# Substitutions in a nanobody directed at a fission yeast protein

The target is the NADH-ubiquinone oxidoreductase 24 kDa subunit homolog C11E3.12, mitochondrial, from *Schizosaccharomyces pombe*.

Target sequence: MKPIRFFKPENLQLAKAILARYPLRFQSAALVPLLDLAQRQHGTWIPPTAMYEIASLAGVSIDYVHSLILAYPNDFFWRPKKPRVRICNSWMCQQAAEEQGNSNWDSQCRSVATKYGFDVENTGCLGNCFQGPAMWINDKIYGVNTKEKLVDIMEALTQKKN

Starting nanobody, numbered sequentially: EVQLVESGGGLVQPGGSLRLSCAASGFTFSDYAMGWFRQAPGQEREFVALITWSGGSTDYEDSAKGRFTISRDNAKNTVYLQMNSLKPEDTGVYFCAASWGQWYDSRGYFSWGQGTQVTVSS

In silico complex, binder last:
Amino acid sequence: MKPIRFFKPENLQLAKAILARYPLRFQSAALVPLLDLAQRQHGTWIPPTAMYEIASLAGVSIDYVHSLILAYPNDFFWRPKKPRVRICNSWMCQQAAEEQGNSNWDSQCRSVATKYGFDVENTGCLGNCFQGPAMWINDKIYGVNTKEKLVDIMEALTQKKN
Amino acid sequence: EVQLVESGGGLVQPGGSLRLSCAASGFTFSDYAMGWFRQAPGQEREFVALITWSGGSTDYEDSAKGRFTISRDNAKNTVYLQMNSLKPEDTGVYFCAASWGQWYDSRGYFSWGQGTQVTVSS
Repeated sequence: MKPIRFFKPENLQLAKAILARYPLRFQSAALVPLLDLAQRQHGTWIPPTAMYEIASLAGVSIDYVHSLILAYPNDFFWRPKKPRVRICNSWMCQQAAEEQGNSNWDSQCRSVATKYGFDVENTGCLGNCFQGPAMWINDKIYGVNTKEKLVDIMEALTQKKN
Repeated sequence: EVQLVESGGGLVQPGGSLRLSCAASGFTFSDYAMGWFRQAPGQEREFVALITWSGGSTDYEDSAKGRFTISRDNAKNTVYLQMNSLKPEDTGVYFCAASWGQWYDSRGYFSWGQGTQVTVSS
């Protein structure tokens, strides 16, 4: 089986330098820094091609590499993280939406965000409920009180226009 | 096409020496770790020695330590196994192999030579 090539040339040299820091009988100790390097090269996650090359370089099974990724779920990701919206469903944000005439606000937000390919989650207080209704879109907090504002934000984030 | 060709095997008396060579072609030799394995009749291929990409590190199976020396010449695309103080237990077909990483398990090697016979008997 030919070795699968994932690392760019400069990163392959770094990977080999990482492996050289560890004893030949314990190359598996290099897996965490190798996985970090692979994730940084690819962006935000580790594709199967990187897993295969790392396994080959370190002399371990692909199953061992995959199990290690699963053991560090806050640090390593094995598929692209889908963009997400976290809608505050605290009592105070629900009251703010009702006072602004936005009955079914949660449902409206879900409908819009889903059309733009975002996962939608509910969450507790985000610490901004007095400007409510509040939501996280990816990694930023927003106070969004109209469907039109939400659409404008989603279009800007995806660069999608109908 | 990747090719590995072993040479230097033969018949030798106990306590004797042999030097095996493995000529590599069809790949960038300096990018790969190299290993030697042996196979006695009816047995699985057994790890003998490995050498890193640059030749900076080597390792051996326990019975070969102190008797065998693996080396490489990246300019000649060749890996060597110097075998000293040979014993009848060293008898077998010796295979050169290439791997992306440093593997002790034969399953990690993607290219193999056809082997060279080493026989140690009086």

All structures and outcomes here are computed predictions, not laboratory measurements.

## 1. Trp103→Tyr

Trp103, in the binder's CDR3 loop, hydrogen-bonds to the backbone of target Ser56 and lies against Ser56, Gly59 and Val60. With tyrosine in its place, predicted binding is impaired.

The variant has no reliable pose to inspect, but the smaller ring may be unable to supply both the indole's hydrogen bond and its broad surface. The starting design remains the parent, the best design so far and the basis for the next variant.

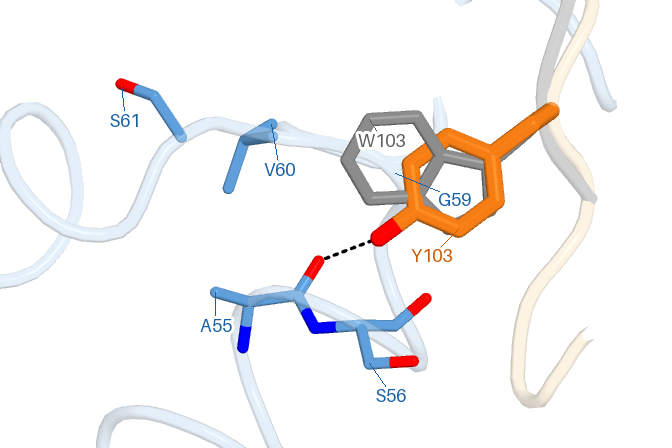
Trp103→Tyr beside target Ala55, Ser56, Gly59, Val60 and Ser61, with the old side chain gray, the new one orange and target residues blue. Each close-up shows one of several predicted models, with close polar atoms joined by dashes; the text counts only contacts that most of the models share.

## 2. Phe110→His

Phe110 of CDR3 rests on target Pro3. Swapped into the parent, histidine does not appreciably alter modelled binding.

His110 reaches target Met1 as well as Pro3. Binder Gln102 and Tyr104 gain hydrogen bonds to target Gln27 and Arg25, respectively, while binder Trp100 and Gly101 lose interactions with target Ser56. These shifts may cancel out, and the substitution is not kept.

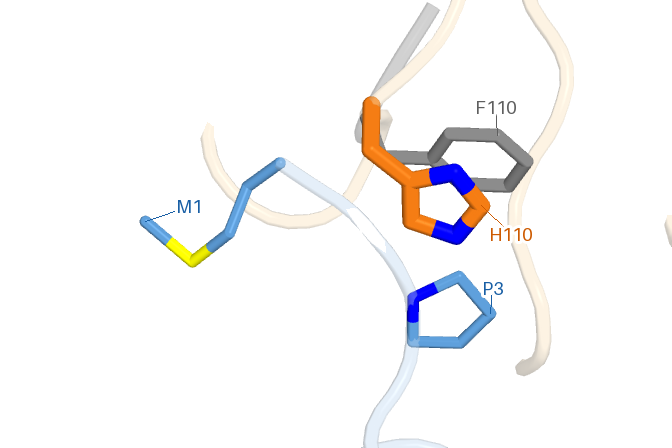
Phe110→His with target Met1 and Pro3.

## 3. Trp53→Asp

Trp53, in CDR2, covers Lys16 and Leu19 on a target helix. Aspartate is predicted to leave the nanobody binding less tightly.

No dependable complex emerges. Although a carboxylate could pair with lysine, this patch probably needs a large nonpolar surface against the leucine and the lysine's aliphatic stem. Trp53 stays.

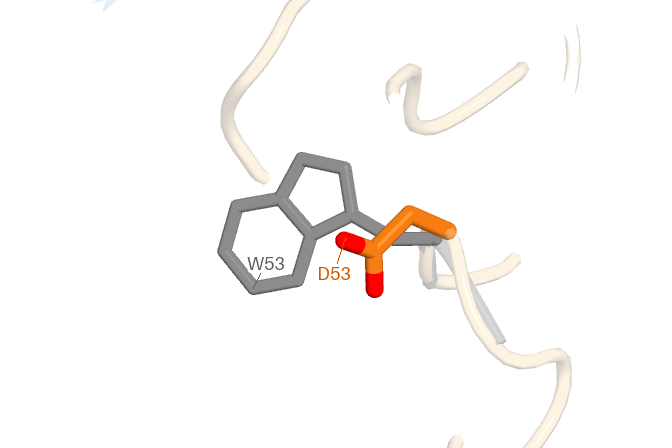
Trp53→Asp, with the parent overlaid on the variant's pose and no target residue near enough to draw.

## 4. Phe110→Asn

Asparagine replaces the CDR3 phenyl ring that contacts target Pro3. For this binder, the substitution helps computed binding, and the variant becomes the parent.

Asn110 sits against target Met1 instead, and binder Gln102 gains a hydrogen bond to target Gln27. Binder Trp100 loses its packing with target Ser56, and Gly101 its backbone hydrogen bond to that residue. Histidine produces these shifts without benefit, so the contacts alone do not explain the gain. A small polar side chain may simply fit better beside the target's N-terminus.

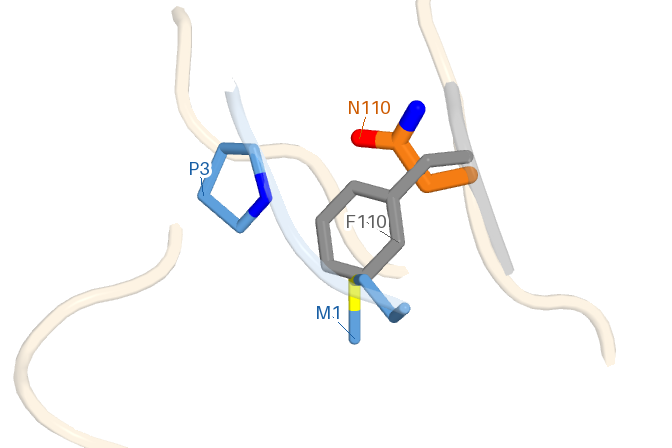
Phe110→Asn with target Met1 and Pro3.

## 5. Ser111→Glu

Ser111 of CDR3 has no persistent contact with the target. With glutamate here, the interaction is expected to be essentially unaffected.

Glu111 only grazes target Met1, probably too lightly to matter. Elsewhere, binder Tyr32, Trp53 and Tyr104 gain contacts while Tyr60 and Trp103 lose some. The parent keeps serine.

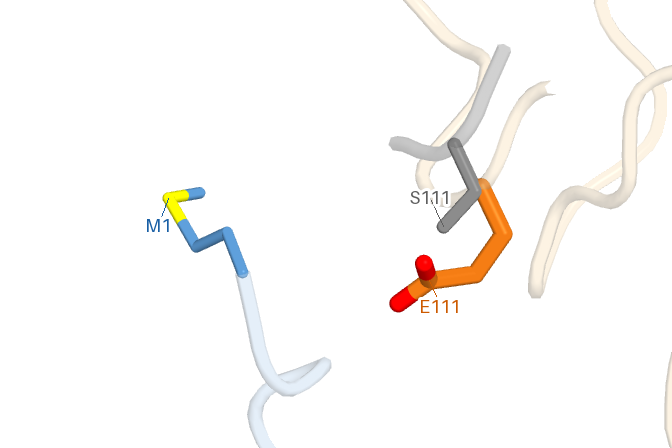
Ser111→Glu with target Met1.

## 6. Thr52→Leu

Thr52, in CDR2, touches target Leu24. With leucine introduced, predicted affinity falls.

Leu52 still meets Leu24, and binder Trp53, Asp59 and Gly101 gain contacts. However, binder Gln102 leaves target Leu24, and binder Trp103 loses both its hydrogen bond and its packing with target Ser56. The bulkier side chain may push CDR3 out of position. Threonine is retained.

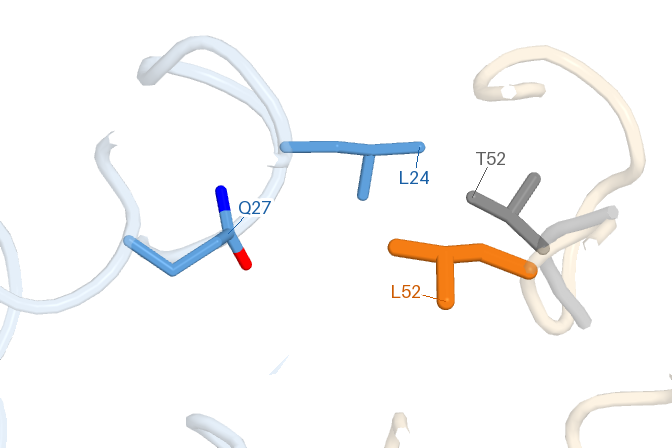
Thr52→Leu with target Leu24 and Gln27.

## 7. Gly101→Gln

Gly101 of CDR3 lightly brushes the target's helical residues Ser56 and Leu57. Under the glutamine substitution, modelled binding is severely impaired.

The variant cannot be placed with confidence. There may be no room for a side chain so near the helix, or the loop may need a backbone conformation that favors glycine. The parent is unchanged.

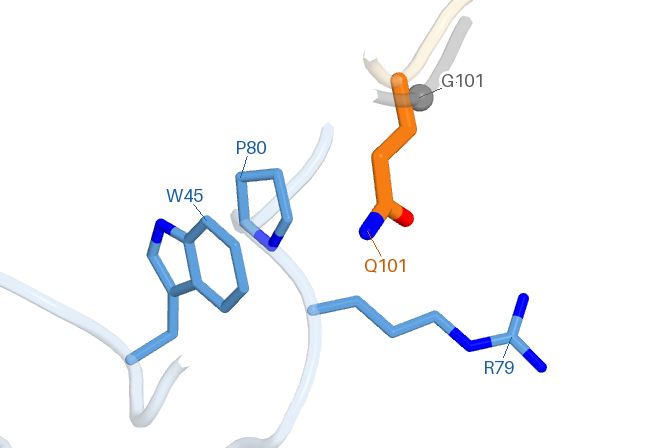
Gly101→Gln with target Trp45, Arg79 and Pro80, the parent overlaid on the variant's pose.

## 8. Ser111→Tyr

Tyrosine replaces CDR3 Ser111, which has no steady partner on the target. Placed in the parent, it boosts predicted binding and is carried forward alongside Asn110.

Tyr111 lies against target Met1, while binder Tyr32 and Asn110 both pick up contact with target Pro3. The aromatic ring plausibly offers methionine a packing surface that neither serine nor glutamate provides.

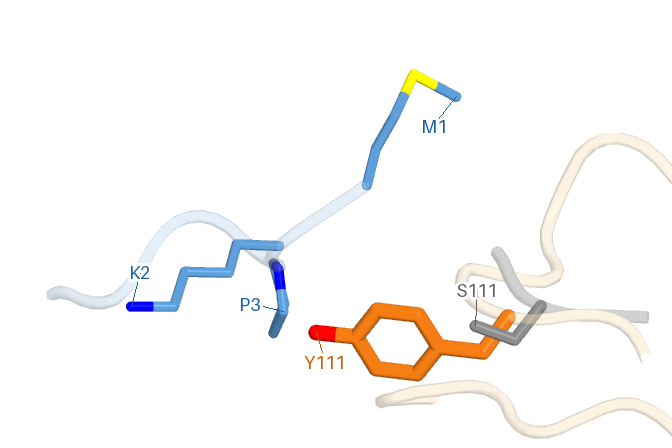
Ser111→Tyr with target Met1, Lys2 and Pro3.

## 9. Gly101→Asn

Asparagine puts a short amide side chain at CDR3 position 101, where glycine skims target Ser56 and Leu57. By prediction, this leaves the nanobody binding far less tightly.

The resulting pose is unreliable. Being shorter than glutamine does not rescue the amide, which suggests that even modest bulk disturbs this part of the loop. Glycine stays.

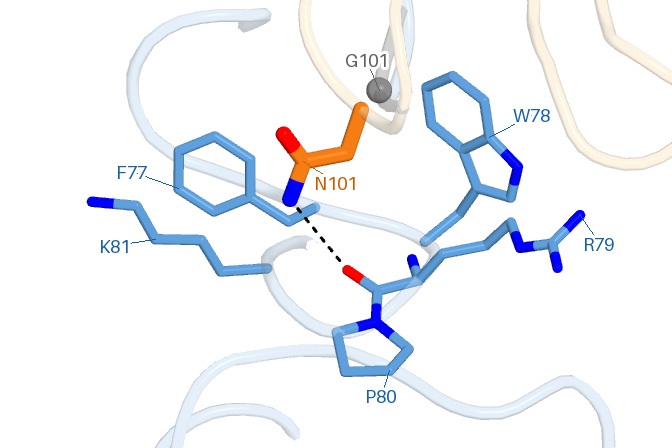
Gly101→Asn with target Phe77, Trp78, Arg79, Pro80 and Lys81, the parent overlaid on the variant's pose.

## 10. Asp31→Gln

Asp31, in CDR1, hydrogen-bonds through its backbone to target Lys16. For this binder, glutamine greatly hinders computed binding.

Gln31 preserves that bond, and the only contact lost is between binder Gln102 and target Leu24, which hardly explains so large an effect. Aspartate's negative charge may matter near target Lys16 and Arg5, even without a salt bridge. Asp31 is kept.

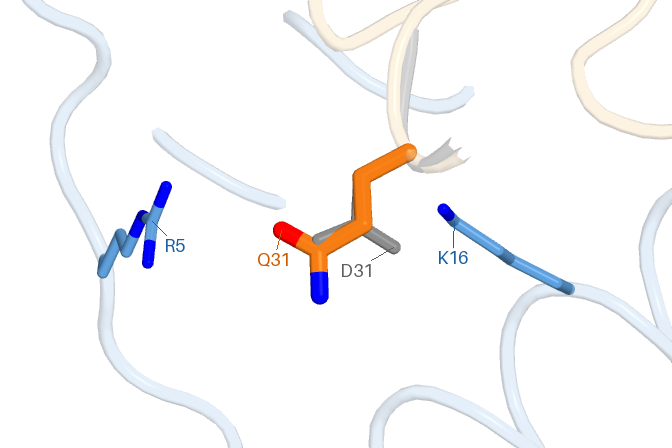
Asp31→Gln with target Arg5 and Lys16.

## 11. Gln102→Leu

Gln102 of CDR3 leans on target Leu24 and hydrogen-bonds to target Gln27. In the leucine variant, the interaction is predicted to be strongly favored, making this the new parent.

Leu102 packs against Gln27, and its backbone hydrogen-bonds to that of target Leu57. Binder Thr52 and Asn110 lose contact with target Leu24 and Pro3, respectively. A nonpolar side chain probably suits these leucine-rich surroundings and lets the two backbones pair, outweighing the lost side-chain hydrogen bond.

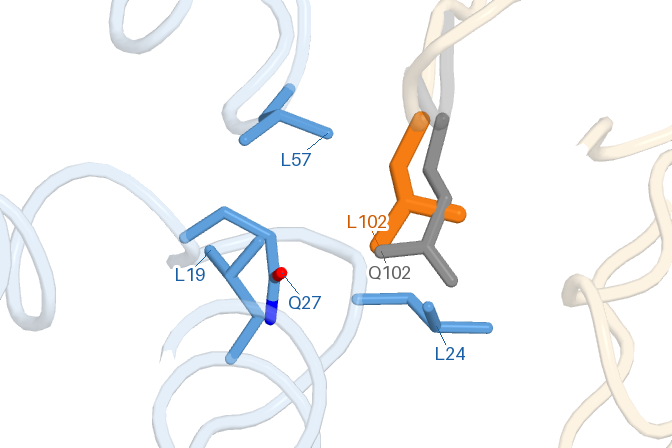
Gln102→Leu with target Leu19, Leu24, Gln27 and Leu57.

## 12. Leu102→Phe

Binder Leu102 contacts target Gln27 and pairs with the backbone of target Leu57. With phenylalanine introduced, modelled affinity falls sharply.

No trustworthy pose is found. Hydrophobicity alone seems insufficient, and the larger, rigid ring may not fit the space that accepts leucine. Leu102 remains.

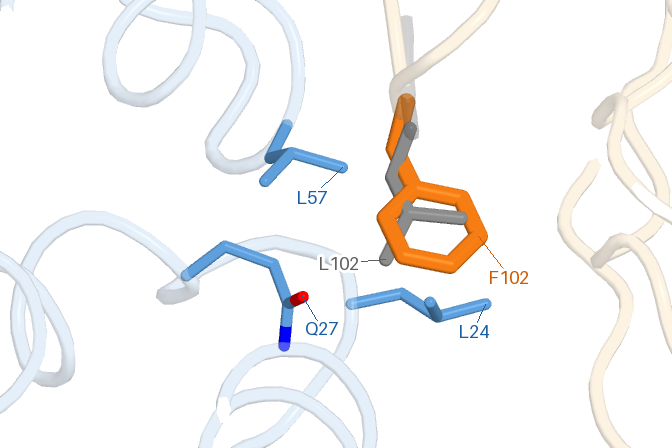
Leu102→Phe with target Leu24, Gln27 and Leu57.

## 13. Trp103→Tyr

This substitution is now made in a parent carrying Leu102, Asn110 and Tyr111, where Trp103 still bonds to the backbone of target Ser56 and covers Ser56, Gly59 and Val60. Predicted binding is greatly impaired.

Tyr103 keeps the packing with Ser56 and Gly59 but misses Val60, and its hydrogen bond goes to the backbone of target Ala55. Binder Tyr111 also loses target Met1. The phenol's different size and donor position probably shift the seating of CDR3. Tryptophan is retained.

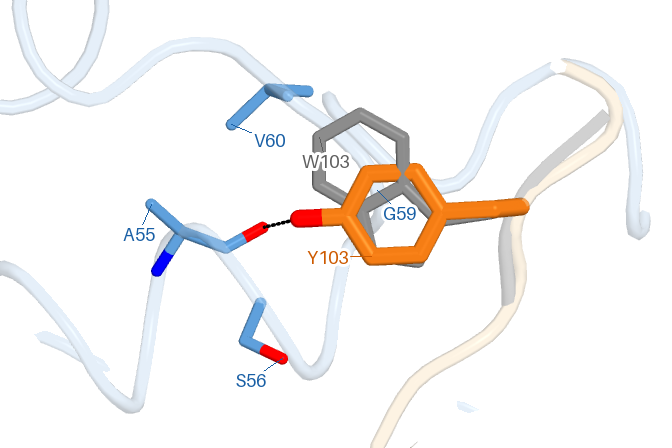
Trp103→Tyr with target Ala55, Ser56, Gly59 and Val60.

## 14. Gly101→Met

Methionine brings a flexible, nonpolar side chain to the CDR3 position where glycine just reaches target Ser56 and Leu57. Swapped into the parent, it severely weakens computed binding and is not kept.

As with both amides, the pose is uncertain. Polar and nonpolar replacements fare alike, pointing to crowding or backbone geometry as the likely constraint.

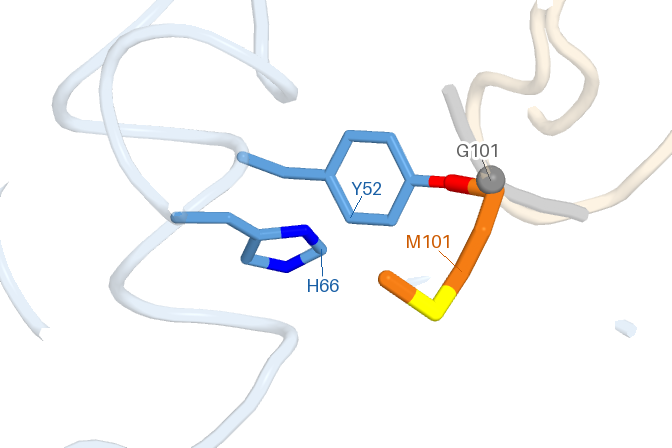
Gly101→Met with target Tyr52 and His66, the parent overlaid on the variant's pose.

## The resulting design and the target's preferences

The best design is variant 11, which combines Gln102→Leu, Phe110→Asn and Ser111→Tyr. It has a confidently modelled interface and is predicted to bind far better than the starting nanobody.

Final sequence: EVQLVESGGGLVQPGGSLRLSCAASGFTFSDYAMGWFRQAPGQEREFVALITWSGGSTDYEDSAKGRFTISRDNAKNTVYLQMNSLKPEDTGVYFCAASWGLWYDSRGYNYWGQGTQVTVSS

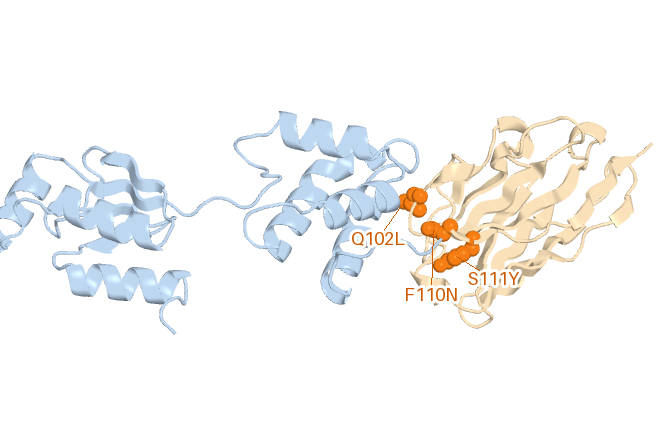
The whole final complex, with the target pale blue, the binder pale orange and the side chains that differ from the start as orange spheres.

The predictions favor an interface centered on CDR3. Binder Trp100 spans target Pro3, Arg5, Leu12 and Leu57 and hydrogen-bonds to Glu53, while binder Tyr104 lies against target Leu24 and Arg25, although neither position is varied here. Between them, the preferred residues are glycine at 101 beside the target helix, a medium-sized aliphatic leucine at 102 against target Gln27, and tryptophan at 103 for both packing and a hydrogen bond to the target backbone. At the target's Met1, the models favor a small polar Asn110, which hydrogen-bonds to the methionine's backbone in the final complex, and an aromatic Tyr111.

Outside CDR3, they favor an acidic Asp31 and a large aromatic Trp53 near target Lys16, with a compact threonine at 52. Binder Asp59, also unvaried, forms a salt bridge with target Arg25. The predictions argue against adding a side chain at binder position 101, going bulkier than threonine at 52 or leucine at 102, shrinking Trp53 or Trp103, and neutralizing Asp31.